Designing a minibinder against holo-[acyl-carrier-protein] synthase

The binder covers a surface of helices and loops on Corynebacterium holo-[acyl-carrier-protein] synthase, where aromatic side chains lie among charged ones.

Target sequence: MFVGIDVVHVSAFSDQLEIPGSRFLEVFHPAELRRASAKPRRAEHLAGLWAAKEAFIKAWSQSRYGQAPLIAADAVVWADIEVVPDAWGRVKLQLHGDLPDNLHPEISISHDGDYATAICLVSPTP

Starting binder, 85 residues: SEEELIEAKRNLKEKLRIVREYLNNPEAKLSEEAREEFLEAFEEFKEKSAPYLYSGKNYGFNIFMVLYDSRKQEKELLEKRREQQ

Predicted structure:
Amino acid sequence: MFVGIDVVHVSAFSDQLEIPGSRFLEVFHPAELRRASAKPRRAEHLAGLWAAKEAFIKAWSQSRYGQAPLIAADAVVWADIEVVPDAWGRVKLQLHGDLPDNLHPEISISHDGDYATAICLVSPTP
Amino acid sequence: SEEELIEAKRNLKEKLRIVREYLNNPEAKLSEEAREEFLEAFEEFKEKSAPYLYSGKNYGFNIFMVLYDSRKQEKELLEKRREQQ
């Protein structure tokens, strides 16, 4: 079992999204963007999703400690790491595309003030 | 070093701004010199950021976000050049 954690400063994250010509919104799965459009504080919500995606990548990378990364840092398809809510707002990761199906990620997201944080555990199976 | 990472980020930001203006304006032109400067800045940033990808430190920017944006702009440049040939 391997762990990753991330903390995102919402204002800095929002500033990055607003850079003219940035393609950073494309890190989100279309379903994530649709759900975020209904939120009163969209940038705060998206920052939480980004924290979860980074936490997942860190947890996965931790499983490779002492070995070369499996995916180059600039080659990650972030939209394939989808945060999916249930009817009560609990979240899970749905992995798409070429991401492995044996990682069994578990996440939690929290917000406080101008920060969003997420933790991810991965439990790889043979 | 962290100082080299910060300088690489500053340089990449400058070159990326020029590339973004070109990509978002159909009447804009991009010199081969400006294109090569962006590609070199991106490679330098990739190299200088590698030891810090998982450090957990705040450098005033998010390394993964910078890598993602720069990679997308690189791909768009290659696609636009191919279409013009």

Structures and outcomes alike come from computational assessment of the interface, not from experiment. Each mutant is compared with the parent sequence, the best design so far. Residues belong to the binder unless marked as the target's.

1. Problem: What do R20Q, F64V and E76L do? Solution: Predicted affinity decreases sharply. In helix 3, F64 lies against target W50, E54, I57, A73 and W78, whereas valine reaches only the tryptophans. L76 loses the salt bridge to target R23, and Q20 in helix 1 trades target G21 and S22 for a hydrogen bond to the target P20 backbone. Lost packing and charge pairing may both matter.

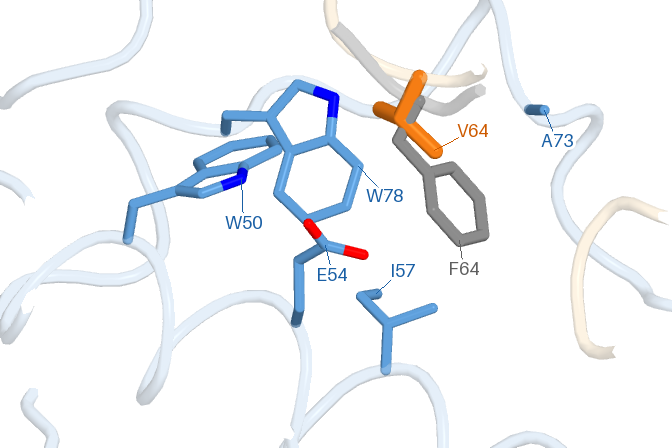
F64V, with the old side chain gray, the new one orange, and target W50, E54, I57, A73 and W78 blue. Here and below, any dashes link polar atoms that lie close in one sampled model; the text goes by what most predictions agree on, which may be fewer bonds.

2. Problem: How do K46D, R71M and E76D fare? Solution: By the model, binding is much less likely. K46 in helix 2 and E76 form the parent's salt bridges with target D74 and R23, respectively. The mutant cannot be placed reliably, so repulsion between D46 and target D74 is only a possibility.

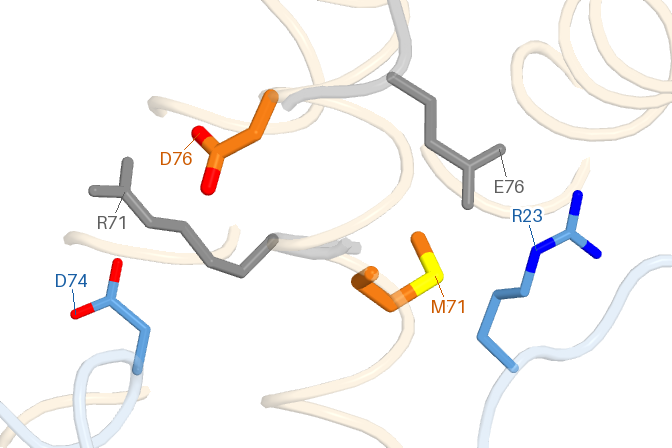
R71M and E76D on the parent's pose, with target R23 and D74.

3. Problem: What follows from N24D, Y54W and R71E? Solution: Predicted affinity decreases greatly. The parent's loop residue Y54 rests on target K58 and S61, while N24 and R71 only graze the target. No dependable complex emerges, though tryptophan's bulk or an acid near target D74 could be responsible.

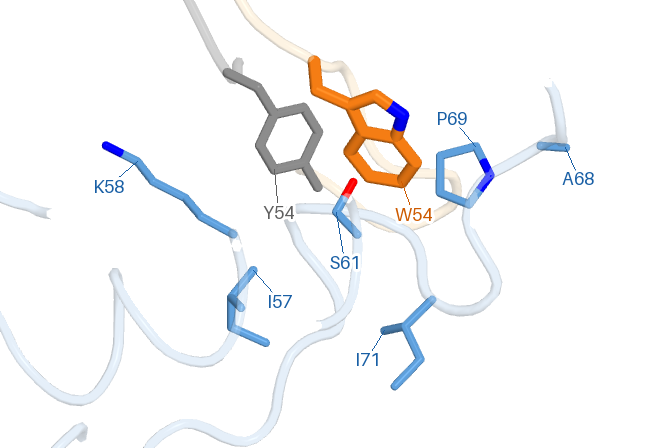
Y54W on the parent's pose, with target K58, S61 and P69.

4. Problem: What about R20M and Y68K? Solution: The model makes binding far less likely and leaves the arrangement uncertain. Y68 in helix 3 normally nestles against target F24, E26, V27 and W78, a mostly nonpolar patch that probably suits a ring better than a charged lysine.

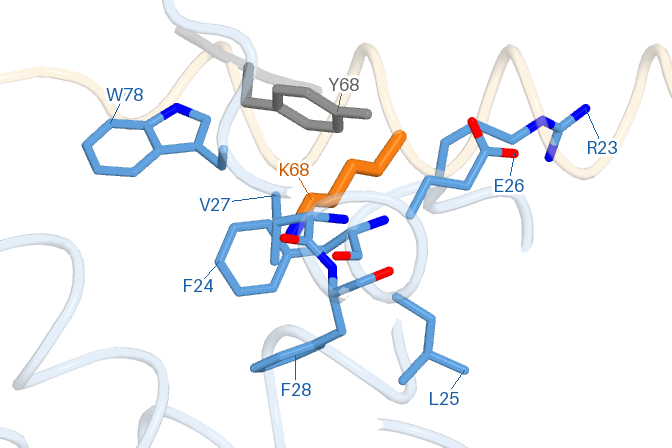
Y68K on the parent's pose, with target F24, E26, V27 and W78.

5. Problem: How do R20I and K72R compare? Solution: Predicted affinity is essentially unchanged, and the parent stays. R72 keeps the salt bridge to target E26 but puts positive charge close to target R23. I20 only brushes the target's loop, while Y68 gains a hydrogen bond to target E26. These effects may cancel.

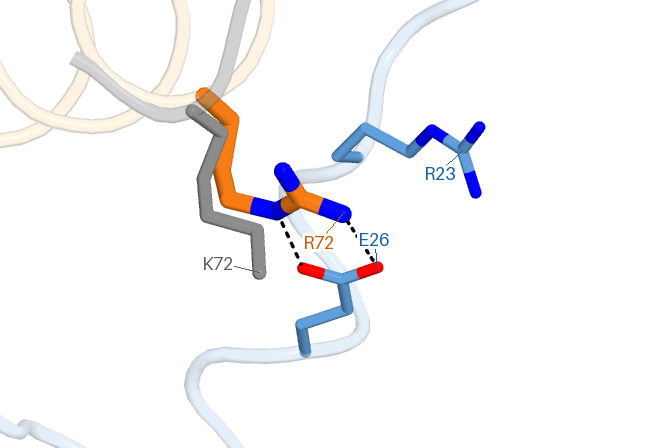
K72R with target R23 and E26.

6. Problem: What happens with N62S and Q73L? Solution: Predicted affinity increases, and both changes enter the parent sequence. Loop residue 62 keeps its hydrogen bond to target E54. Position 73 in helix 3 exchanges a hydrogen bond to the target G21 backbone for packing against target R23, which Y68 now also touches. Covering that arginine's hydrocarbon stem may help.

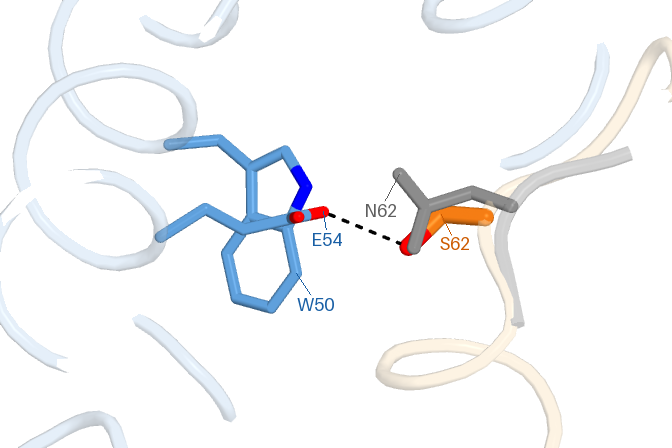
N62S with target W50 and E54.

7. Problem: What do L16M, F64L and M65A do? Solution: This mutant is less likely to bind, by the model. L64 retains only target E54 and W78, and A65 loses target F13, although F61 picks up target F13, Q16 and F24. Position 16 makes no lasting contact either way, so thinner packing at 64 is a plausible cause.

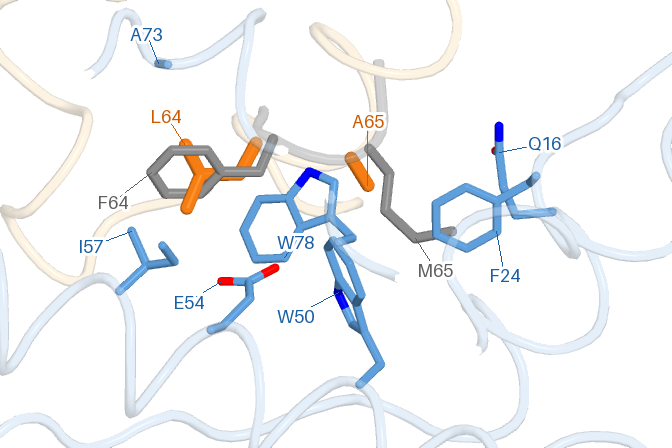
F64L and M65A with target F24, W50, E54 and W78.

8. Problem: How do S62T, D69N and E76L fare? Solution: Predicted affinity decreases steeply. T62 still bonds to target E54. However, N69 in helix 3 loses aspartate's hydrogen bond to the target R23 backbone, and L76 touches that arginine without a salt bridge. This region seems to favor acidic partners.

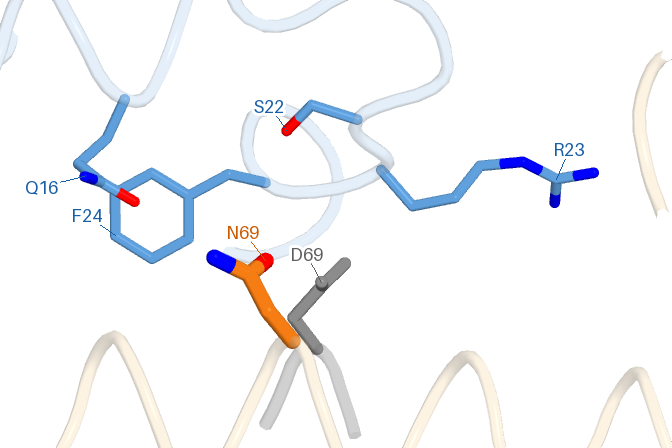
D69N with target Q16, S22, R23 and F24.

9. Problem: What comes of K46I, D69M and L73T? Solution: Binding becomes much less likely in the model. The changes remove, respectively, the salt bridge to target D74, the bond to the target R23 backbone and packing on that arginine. The binder also shifts and F64 leaves target W50, so the damage may be shared.

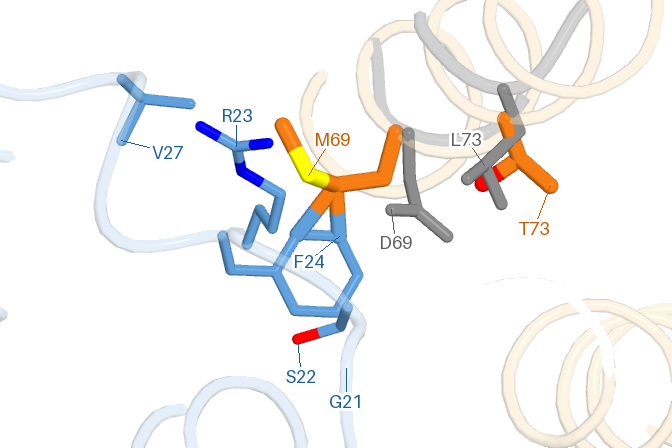
D69M and L73T with target S22, R23 and F24.

10. Problem: What about L53A, S62V and Y68H? Solution: Predicted affinity decreases. Loop residue A53 scarcely reaches target A73, which leucine covers, and valine lacks the hydroxyl that bonds to target E54. H68 gains a bond to the target R23 backbone but loses target W78. The new contacts apparently fail to compensate.

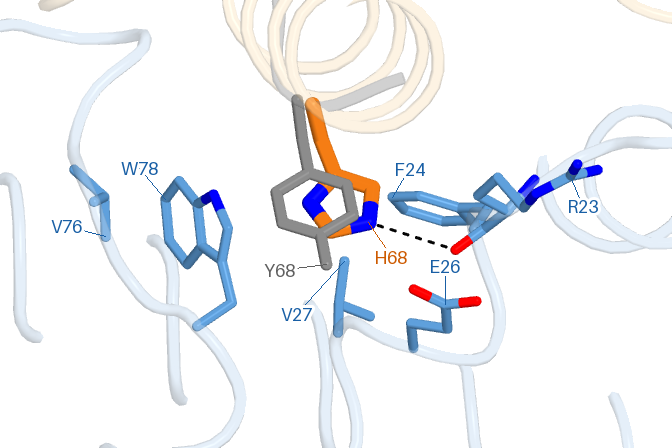
Y68H with target R23, F24, E26, V27 and W78.

11. Problem: How do K46G, L67A and D69F compare? Solution: Computed affinity decreases by a wide margin. A67 still touches target A73 and D74, and R71 takes over the salt bridge to target D74 from K46. F69 lies against target R23 and F24 but cannot make aspartate's backbone hydrogen bond, which may be the costliest loss.

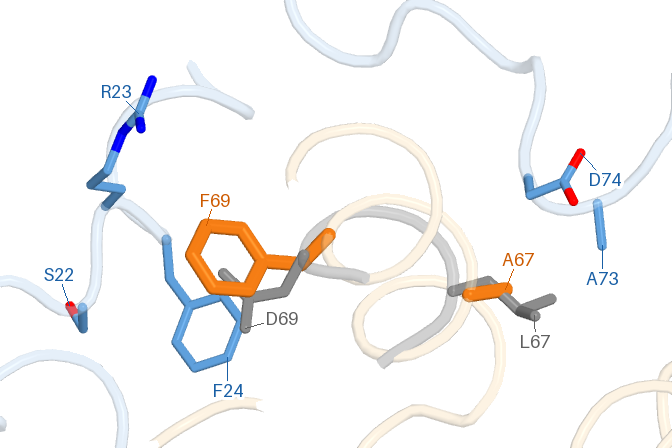
D69F and L67A with target R23, F24, A73 and D74.

12. Problem: What follows from Y68F and D69E? Solution: By the model, binding is more likely, and both changes carry forward. F68 keeps tyrosine's partners and adds target F24, suggesting that the hydroxyl is dispensable. The longer E69 preserves the bond to the target R23 backbone and also packs against that residue, to which N24 gains a hydrogen bond.

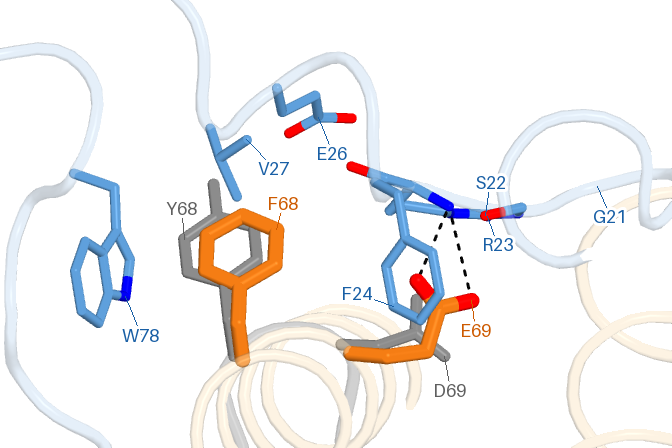
Y68F and D69E with target S22, R23, F24, V27 and W78.

13. Problem: What do R17K and A28V do? Solution: Predicted affinity holds about level, and neither change is kept. Position 17 in helix 1 and position 28 in a loop have no stable target contact before or after, which probably explains the indifference.

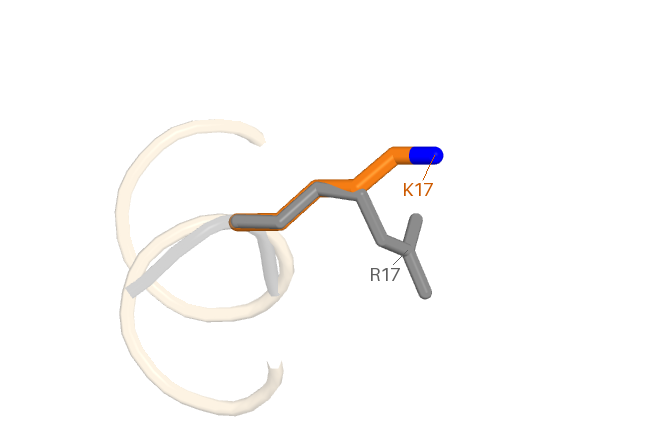
R17K, with no target residue close enough to draw.

14. Problem: How do L53V, M65A and K75E fare? Solution: Predicted affinity increases, making this the parent sequence. V53 still meets target A73, and position 75 remains without steady contact. A65 keeps target F24 and W50 but gives up target F13 and Q16, while F61 settles against target Q16 and F24. Alanine may make room for that ring, as in mutant 7, but its own effect is not isolated.

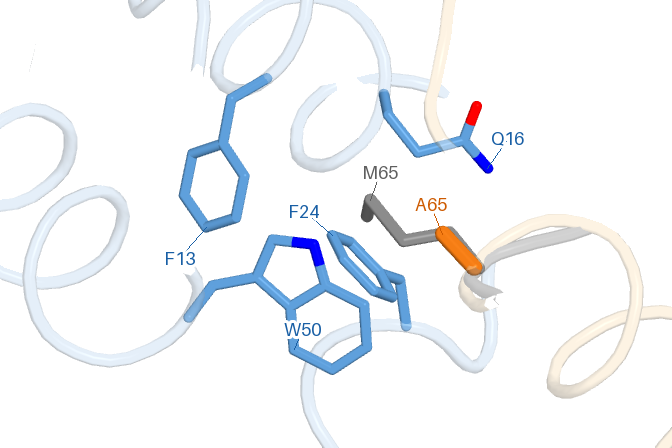
M65A with target F13, Q16, F24 and W50.

15. Problem: What happens with S62Y and K72E? Solution: The model finds this mutant less likely to bind. Y62 bonds to the target H9 backbone instead of target E54, and F61 loses target Q16 and F24. E72 replaces a salt bridge to target E26 with a probably repulsive pairing of acids.

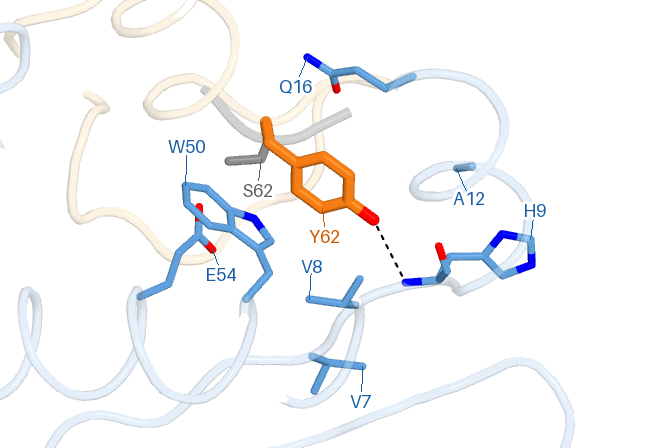
S62Y with target H9, W50 and E54.

16. Problem: What comes of the reversions S62N and A65M? Solution: Predicted affinity is about the same, so the parent remains. N62 bonds to target E54 as serine does. M65 regains target F13 and Q16 as F61 withdraws from target Q16 and F24, suggesting two comparable ways to cover this patch.

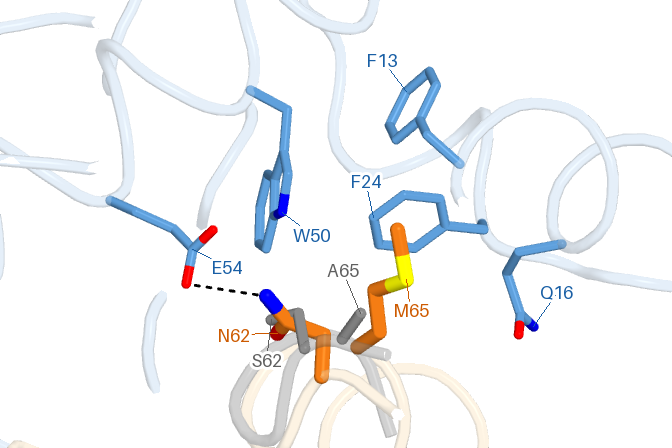
A65M and S62N with target F13, Q16, F24, W50 and E54.

17. Problem: What about L23Y, L67N and E69F? Solution: Predicted affinity decreases sharply. Position 23 has little contact to lose, and N67 still meets target A73 and D74. F69 forfeits glutamate's hydrogen bonds to target S22 and the backbone of target R23 and F24, the likeliest explanation.

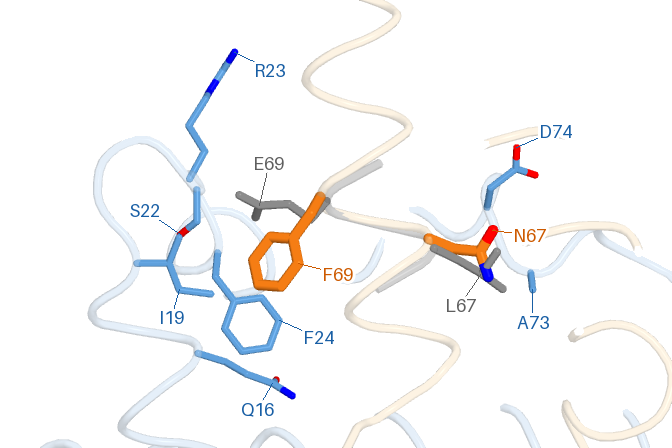
E69F and L67N with target S22, R23, F24, A73 and D74.

The best design is mutant 14, which carries L53V, N62S, M65A, Y68F, D69E, Q73L and K75E. Its interface is confidently predicted, and by the model it is far more likely to bind than the starting binder.

Final sequence: SEEELIEAKRNLKEKLRIVREYLNNPEAKLSEEAREEFLEAFEEFKEKSAPYVYSGKNYGFSIFAVLFESRKLEEELLEKRREQQ

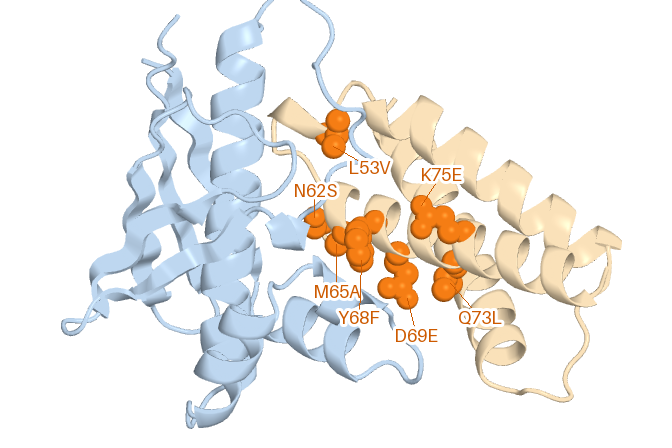
The final complex, with the target pale blue, the binder pale orange and side chains that differ from the start as orange spheres.

The predictions favor an interface built on helix 3, with aromatic rings at 64, against target W50, I57 and W78, and at 68, against target V27 and W78. They also favor an acid at 69 to bond with the backbone around target R23. Around this core, K46, K72 and E76 pair with target D74, E26 and R23, respectively, leucine at 73 covers target R23, and serine or asparagine at 62 bonds to target E54. Position 65 accepts alanine or methionine.

Because the changes come in groups, each preference is an inference. The predictions argue against shrinking F64, placing lysine or histidine at 68, and removing or reversing the paired charges. Every mutant that loses the acid at 69 or 76 shows a large decrease in predicted affinity.